Researcher: The target is cell division protein ZapA from Alphaproteobacteria. Its site is mostly helical, with a hydrophobic patch beside an acidic stretch.

The target sequence is: MPQVTVKINGRSYTLACDDGEEEHLEGLAAYLDKHVTTLAQGVGQVGDQRLMLMAGLLVADELSEALGEVQALKDEVATLKQDRVGAATKSQDAENQVAEVLEAAARRLEDIAGRLEAS

The starting minibinder, 71 residues long, is: SPEMRRFRRQLQFMVEDLPEELAEELREIFAEVDDDDDEEFVRRLREIVERHRESGGPFIRFLARKLEELQ

Backbone model:
Amino acid sequence: MPQVTVKINGRSYTLACDDGEEEHLEGLAAYLDKHVTTLAQGVGQVGDQRLMLMAGLLVADELSEALGEVQALKDEVATLKQDRVGAATKSQDAENQVAEVLEAAARRLEDIAGRLEAS
Amino acid sequence: SPEMRRFRRQLQFMVEDLPEELAEELREIFAEVDDDDDEEFVRRLREIVERHRESGGPFIRFLARKLEELQ
């Protein structure tokens, strides 16, 4: 069974993992350690359990913020899709109006041409 | 800004582990400065650094470094 050893605030921890997950877990631990060591720089070594709680809450807060941004972008995409549908409808209506004018003009020219040939 | 919001949260979590004088100064900032007012927040933090520049210890050095990174 594969294992990975990571360091948080200078202490080593060993975790079981799936094959091929070692680098990912090392990256996650490095990200967490960045928060832990930054906190320790500010408040000192107030205890591993407390520093890890604080770091964990900061990571959870970052996730909460990111999920909010994802939802806001989803809402914006939904709005832009409705706007694009409206714009496409306007463009189609304009094309239909032009087509109607051109078709009417063509019928008048065909009628005129037919009258000239009959005579 | 998202960067400033995370920095504010980081400082909030530190408050109860700081020397009481610094903790009270931060609590005043959190109570008085709107969450959206990044300029006033940074300005108030710089005042803390200046008041404690010679006596400040690890937190003041940490705070000074973070404020330079935001420039």

How do they meet?

Modeller: All structures and outcomes here are computed, and none is measured. On binder helix 1, Phe13 and Met14 cover the hydrophobic patch, Asp17 pairs with target Arg50, and arginines face the acidic stretch. Helix 4 sets Phe62 against target Thr38, Gln41 and Gly42.

Researcher: Each candidate is compared with the baseline, the best design so far. Verdict on D17F with R61A?

Modeller: Predicted detrimental. Binder Asp17 loses its salt bridge to target Arg50, while binder Arg61 has no steady contact to lose. That suggests D17F, but the candidate cannot be placed reliably.

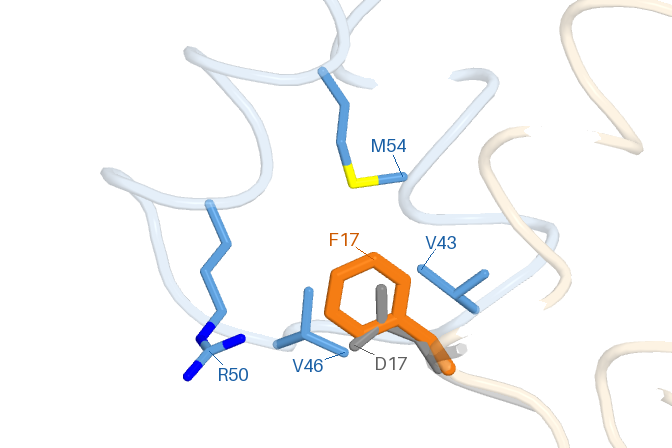
D17F near target Val43, Val46 and Arg50, with the old side chain gray, the new one orange and target residues blue. Throughout, dashed lines are the polar contacts of just the one model drawn; some don't hold up in repeat predictions, and the text doesn't count them.

Researcher: Should F13Q, D17A and V42I together bind worse than the baseline?

Modeller: Yes, far worse in the prediction. The pose is uncertain, but the swaps remove the ring lying on target Leu57 and Leu58 and the charge paired with Arg50, and both may matter. Binder Val42 makes no lasting contact.

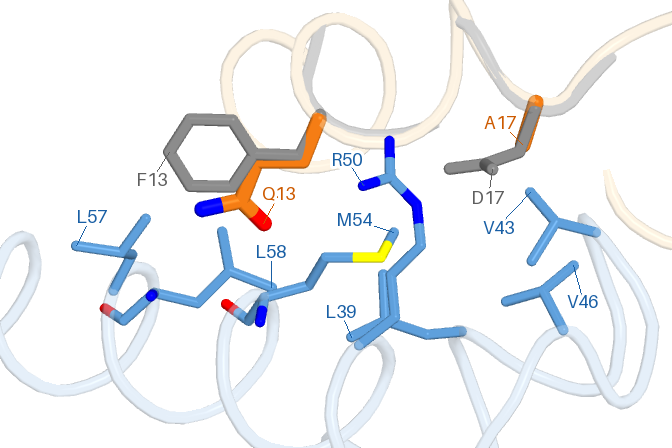
D17A and F13Q, overlaid on the baseline pose, near target Arg50, Leu57 and Leu58.

Researcher: Is P2R with Q10M expected to increase affinity?

Modeller: Yes, an increase is expected, and this becomes the baseline. Binder Pro2 only grazes target Glu65 and Glu69, whereas Arg2 lies against both and forms a salt bridge with Glu69. Binder Met10 keeps glutamine's contact with target Leu58, using a more hydrophobic side chain. Either swap could be responsible.

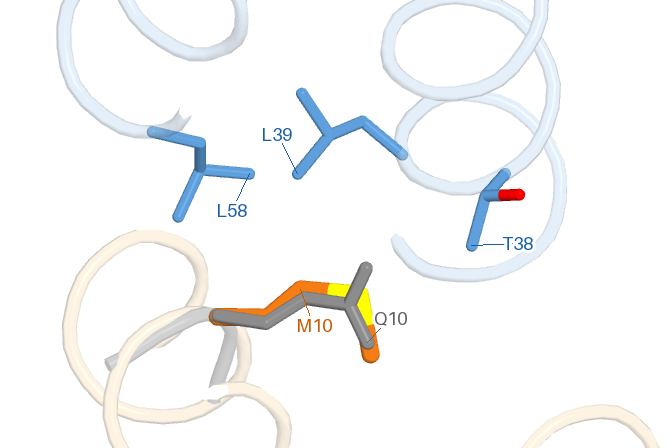
Q10M beside target Thr38, Leu39 and Leu58.

Researcher: Quick check on K66R with Q71R: gain, loss, or wash?

Modeller: A predicted wash, so neither is kept. Neither original residue holds a target contact. Binder Arg66 merely brushes target Thr38, and position 71 stays unengaged.

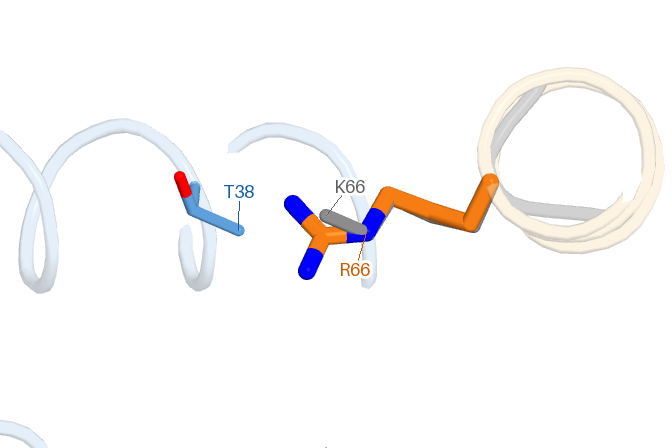
K66R near target Thr38.

Researcher: Is R2Y with F13V worth pursuing?

Modeller: Not for binding, which is modelled as unchanged. Binder Tyr2 stays against target Glu65 but loses the Glu69 bridge. Binder Val13 keeps target Leu58 and trades Leu57 for Met54. A new bridge from binder Arg6 to target Asp61 may offset any loss.

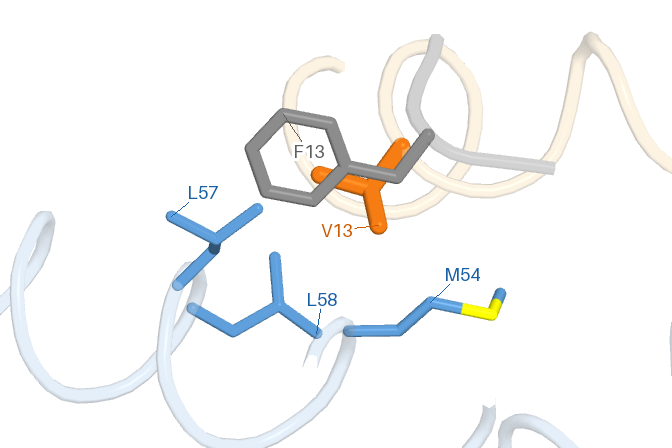
F13V beside target Met54, Leu57 and Leu58.

Researcher: Assess whether M4L with R65D is likely to gain or lose affinity.

Modeller: Likely neither; predicted affinity holds. Binder position 4 has no stable contact either way, and position 65 gives up only a faint touch on target Gln41.

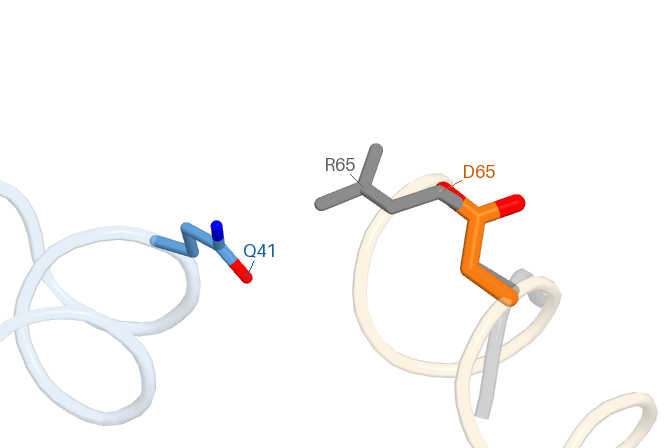
R65D near target Gln41.

Researcher: Verdict on R5E?

Modeller: Detrimental, as computed. Binder Arg5 forms a salt bridge with target Glu65, and glutamate puts a negative charge near that same acid, probably turning attraction into repulsion. Binder Arg6 also loses its packing against target Glu62.

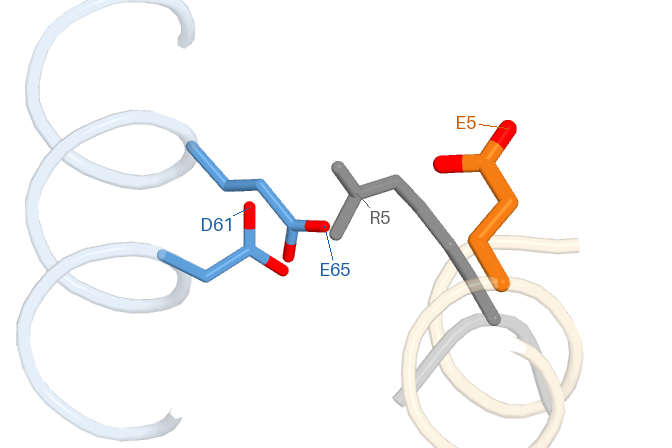
R5E near target Asp61 and Glu65.

Researcher: Should D17W bind worse than the baseline?

Modeller: Yes, it is predicted to. Tryptophan still touches target Val43 and Arg50 and also reaches Met54, but it cannot form aspartate's salt bridge. Extra hydrophobic contact apparently does not replace that charge pair.

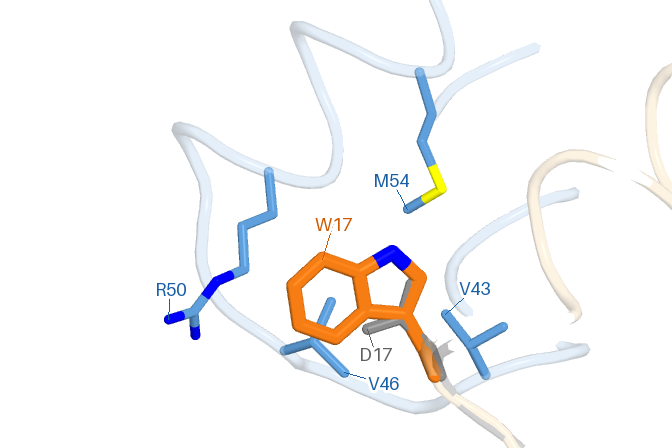
D17W among target Val43, Arg50 and Met54.

Researcher: Is M14N with R65E expected to increase affinity?

Modeller: No, a large decrease is expected, with no dependable pose. Binder Met14 nestles against target Leu39, Gly42 and Val43, a nonpolar surface ill suited to asparagine. Binder Arg65 only skims target Gln41 and has already tolerated an acidic replacement, so M14N is the likelier cause.

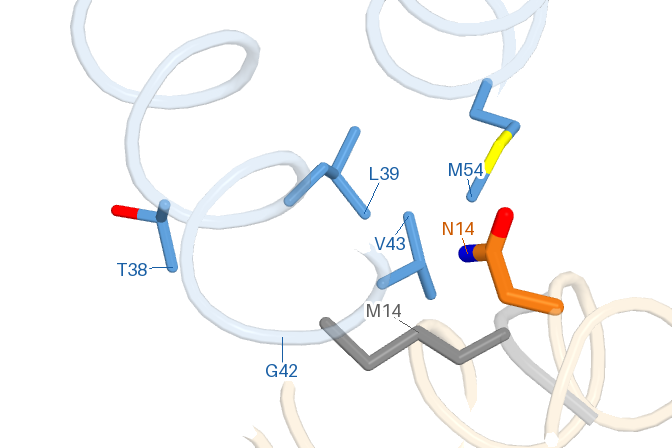
M14N, overlaid on the baseline pose, near target Leu39, Gly42 and Val43.

Researcher: R2H: gain, loss, or wash?

Modeller: A wash in the prediction, so binder Arg2 stays. Histidine still rests against target Glu65 and Glu69, and hydrogen bonds to both seem to make up for the lost Glu69 salt bridge.

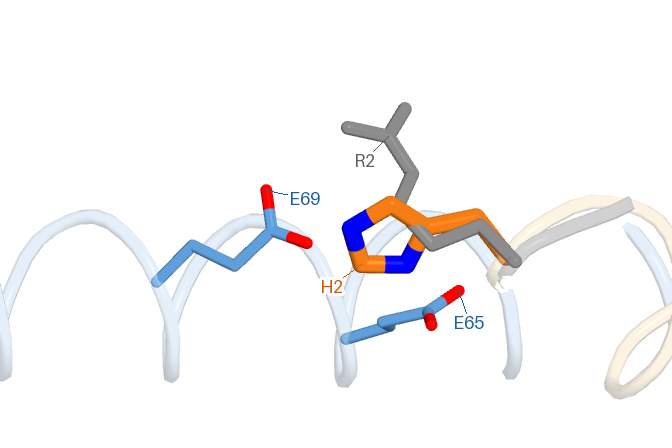
R2H beside target Glu65 and Glu69.

Researcher: Is R9K with F62N worth pursuing?

Modeller: No, predicted binding is far worse. In the baseline, binder Arg9 touches target Leu58 and bridges to Asp61, while binder Phe62 covers target Thr38, Gln41 and Gly42. The new contacts are uncertain, but lysine preserves the charge whereas asparagine gives up the ring, making F62N more suspect.

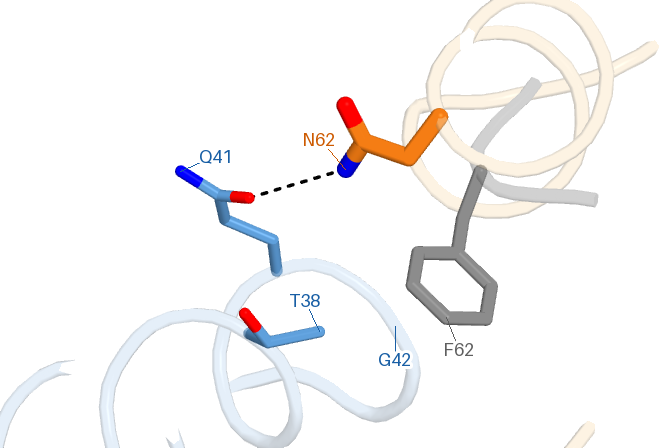
F62N near target Thr38, Gln41 and Gly42.

Researcher: Are M14L, E16W and F59N together likely to gain or lose affinity?

Modeller: They are predicted to lose heavily. Binder Leu14 keeps target Leu39 and Val43 but misses Gly42. Binder Asn59 hydrogen bonds to that glycine's backbone, replacing phenylalanine's packing. Binder position 16 hardly reaches target Arg50 either way. Poorer coverage of the glycine may explain the loss, despite a new contact between binder Leu18 and target Val43.

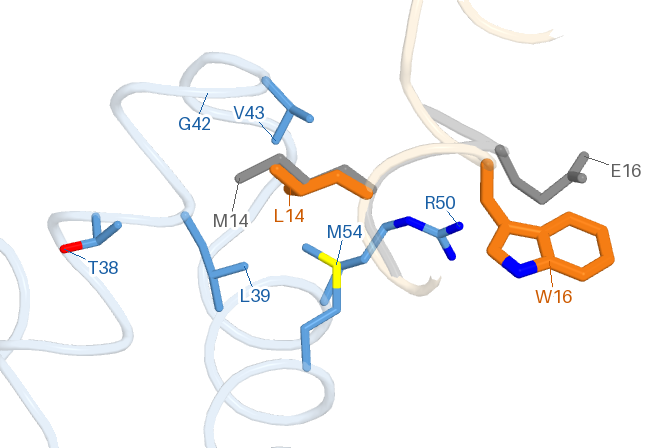
M14L and E16W near target Leu39, Gly42, Val43 and Arg50.

Researcher: Verdict on M14L with F62Y?

Modeller: Strongly detrimental, as modelled. Both swaps look conservative, yet both original residues meet target Gly42. Glycine lets neighbours approach its backbone closely, so a new branch or hydroxyl might spoil the fit. The pose is unresolved, and neither swap can be singled out.

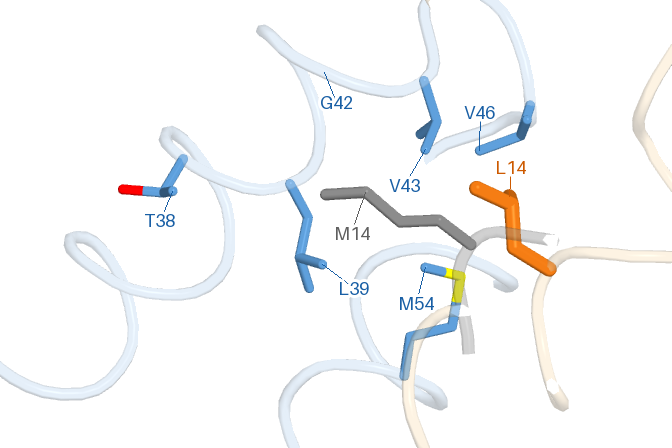
M14L beside target Leu39, Gly42 and Val43.

Researcher: Should R9M with F62D bind worse than the baseline?

Modeller: Yes, far worse by prediction, and no clear pose emerges. Binder position 9 loses the charge that pairs with target Asp61, while position 62 exchanges its ring over target Gly42 for an acid that is costly to bury. Both may contribute.

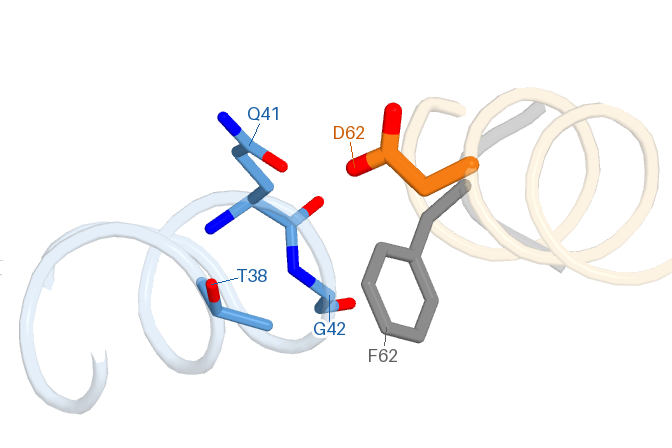
F62D, overlaid on the baseline pose, near target Thr38, Gln41 and Gly42.

Researcher: Is R9K alone expected to increase affinity?

Modeller: No, little change is expected, and binder Arg9 stays. Lysine lies against target Leu58 and Asp61, though without arginine's salt bridge. This tolerance points to F62N as the main problem in their earlier pairing.

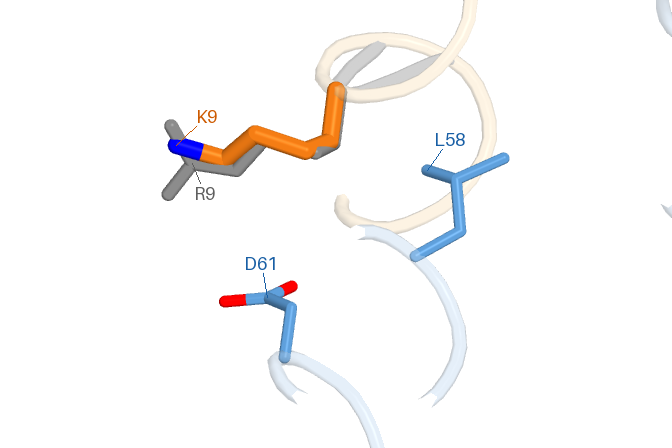
R9K beside target Leu58 and Asp61.

Researcher: Quick check on M14S: gain, loss, or wash?

Modeller: A large predicted loss. Methionine fits against target Leu39, Gly42 and Val43, whereas serine scarcely reaches Leu39, Val43 and Met54. This swap isolates binder position 14, and suggests that it needs a long, nonpolar side chain.

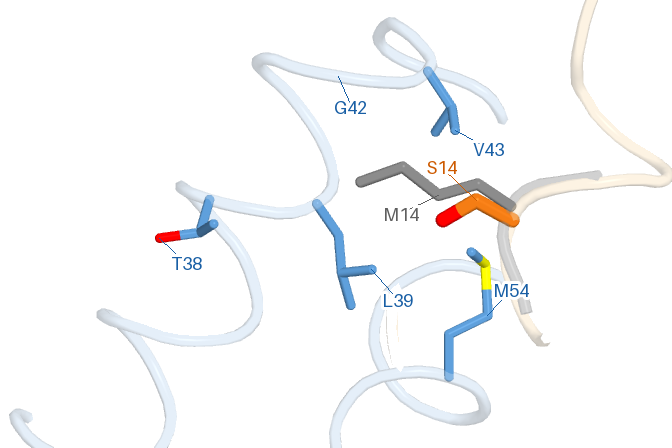
M14S among target Leu39, Gly42, Val43 and Met54.

Researcher: Is P58R worth pursuing?

Modeller: Yes, it is predicted to bind better and becomes the baseline. Binder Pro58 only brushes target Gln41 and Gly42, while arginine lies along both and extends to Val43 and the loop residue Gly44. No salt bridge appears, so the benefit probably comes from its reach.

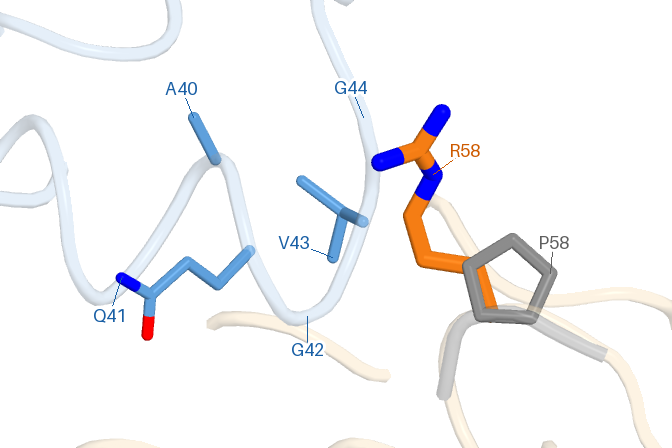
P58R beside target Gln41, Gly42, Val43 and Gly44.

Researcher: Assess M4I, F13L and E16A together: likely to gain or lose affinity?

Modeller: A gain is predicted, and all three join the baseline. The contacts do not explain it. Binder Leu13 meets target Leu57 and Leu58 just as phenylalanine does, position 4 remains unengaged, and position 16 still grazes target Arg50. Binder Phe59 even loses its packing against target Gly42.

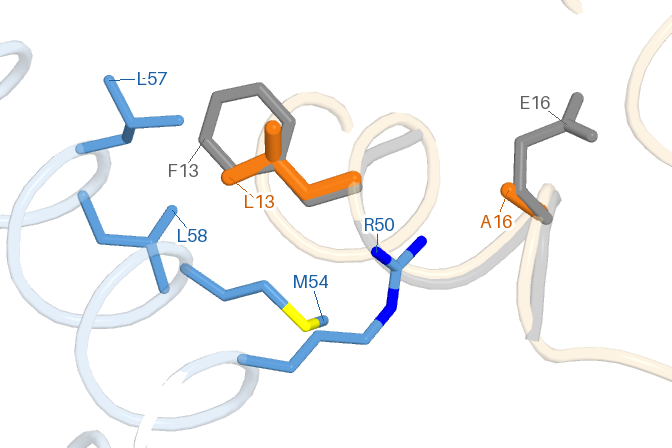
F13L and E16A near target Arg50, Leu57 and Leu58.

Researcher: Verdict on R2K, R6H and D17S?

Modeller: Predicted detrimental. Binder Lys2 keeps the bridge to target Glu69 but not the one to Glu65. Binder His6 and Ser17 replace salt bridges with hydrogen bonds, to target Glu65 and Arg50 respectively. Weaker charge pairing is a plausible shared cause.

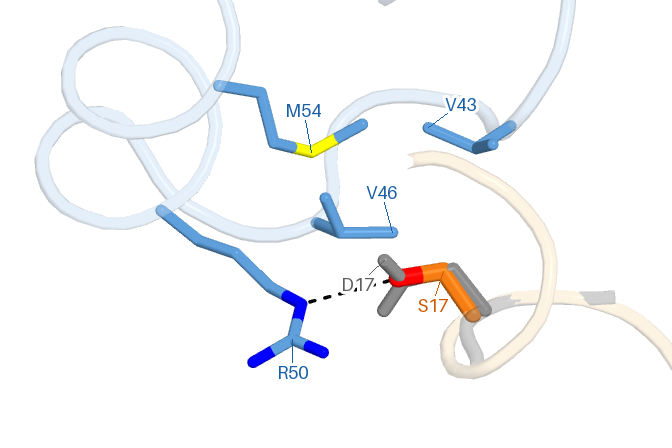
D17S near target Val43, Val46 and Arg50.

Researcher: Which design is best overall?

Modeller: The one carrying P2R, M4I, Q10M, F13L, E16A and P58R, which is predicted to bind far better than the start and has a confidently modelled interface.

Its sequence is: SREIRRFRRMLQLMVADLPEELAEELREIFAEVDDDDDEEFVRRLREIVERHRESGGRFIRFLARKLEELQ

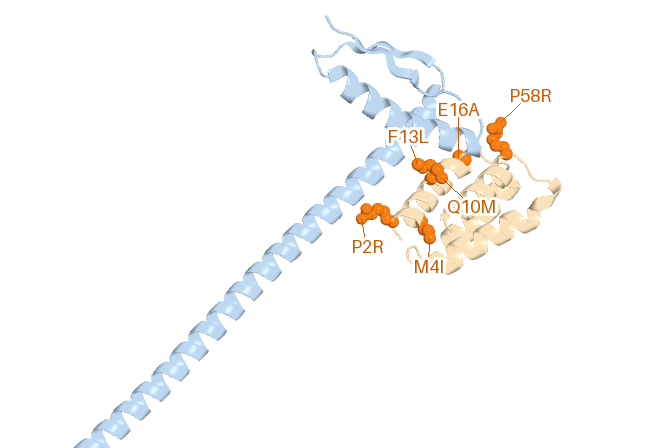
The final complex, with the target pale blue, the binder pale orange and side chains that differ from the start as orange spheres.

Researcher: What does this target want from a binder?

Modeller: The predictions favor a closely fitted hydrophobic centre, with binder Met14 against target Leu39, Gly42 and Val43, and binder Phe62 over target Thr38, Gln41 and Gly42. Binder Met10 and Leu13 add nonpolar cover around target Leu58, and position 13 appears to accept several hydrophobic sizes. A long side chain at binder position 58, here arginine, extends the interface to target Gly44.

Around that centre, they favor complementary charges: binder Asp17 for target Arg50, and arginines at binder positions 2, 5, 6 and 9 for target Asp61, Glu65 and Glu69. Histidine at 2 or lysine at 9 is tolerated.

They argue against an acid at binder position 5, losing the acid at 17, and small polar residues at 14 or 62. Even leucine at 14 and tyrosine at 62 deserve caution, though their poor predictions come only in combination with other swaps.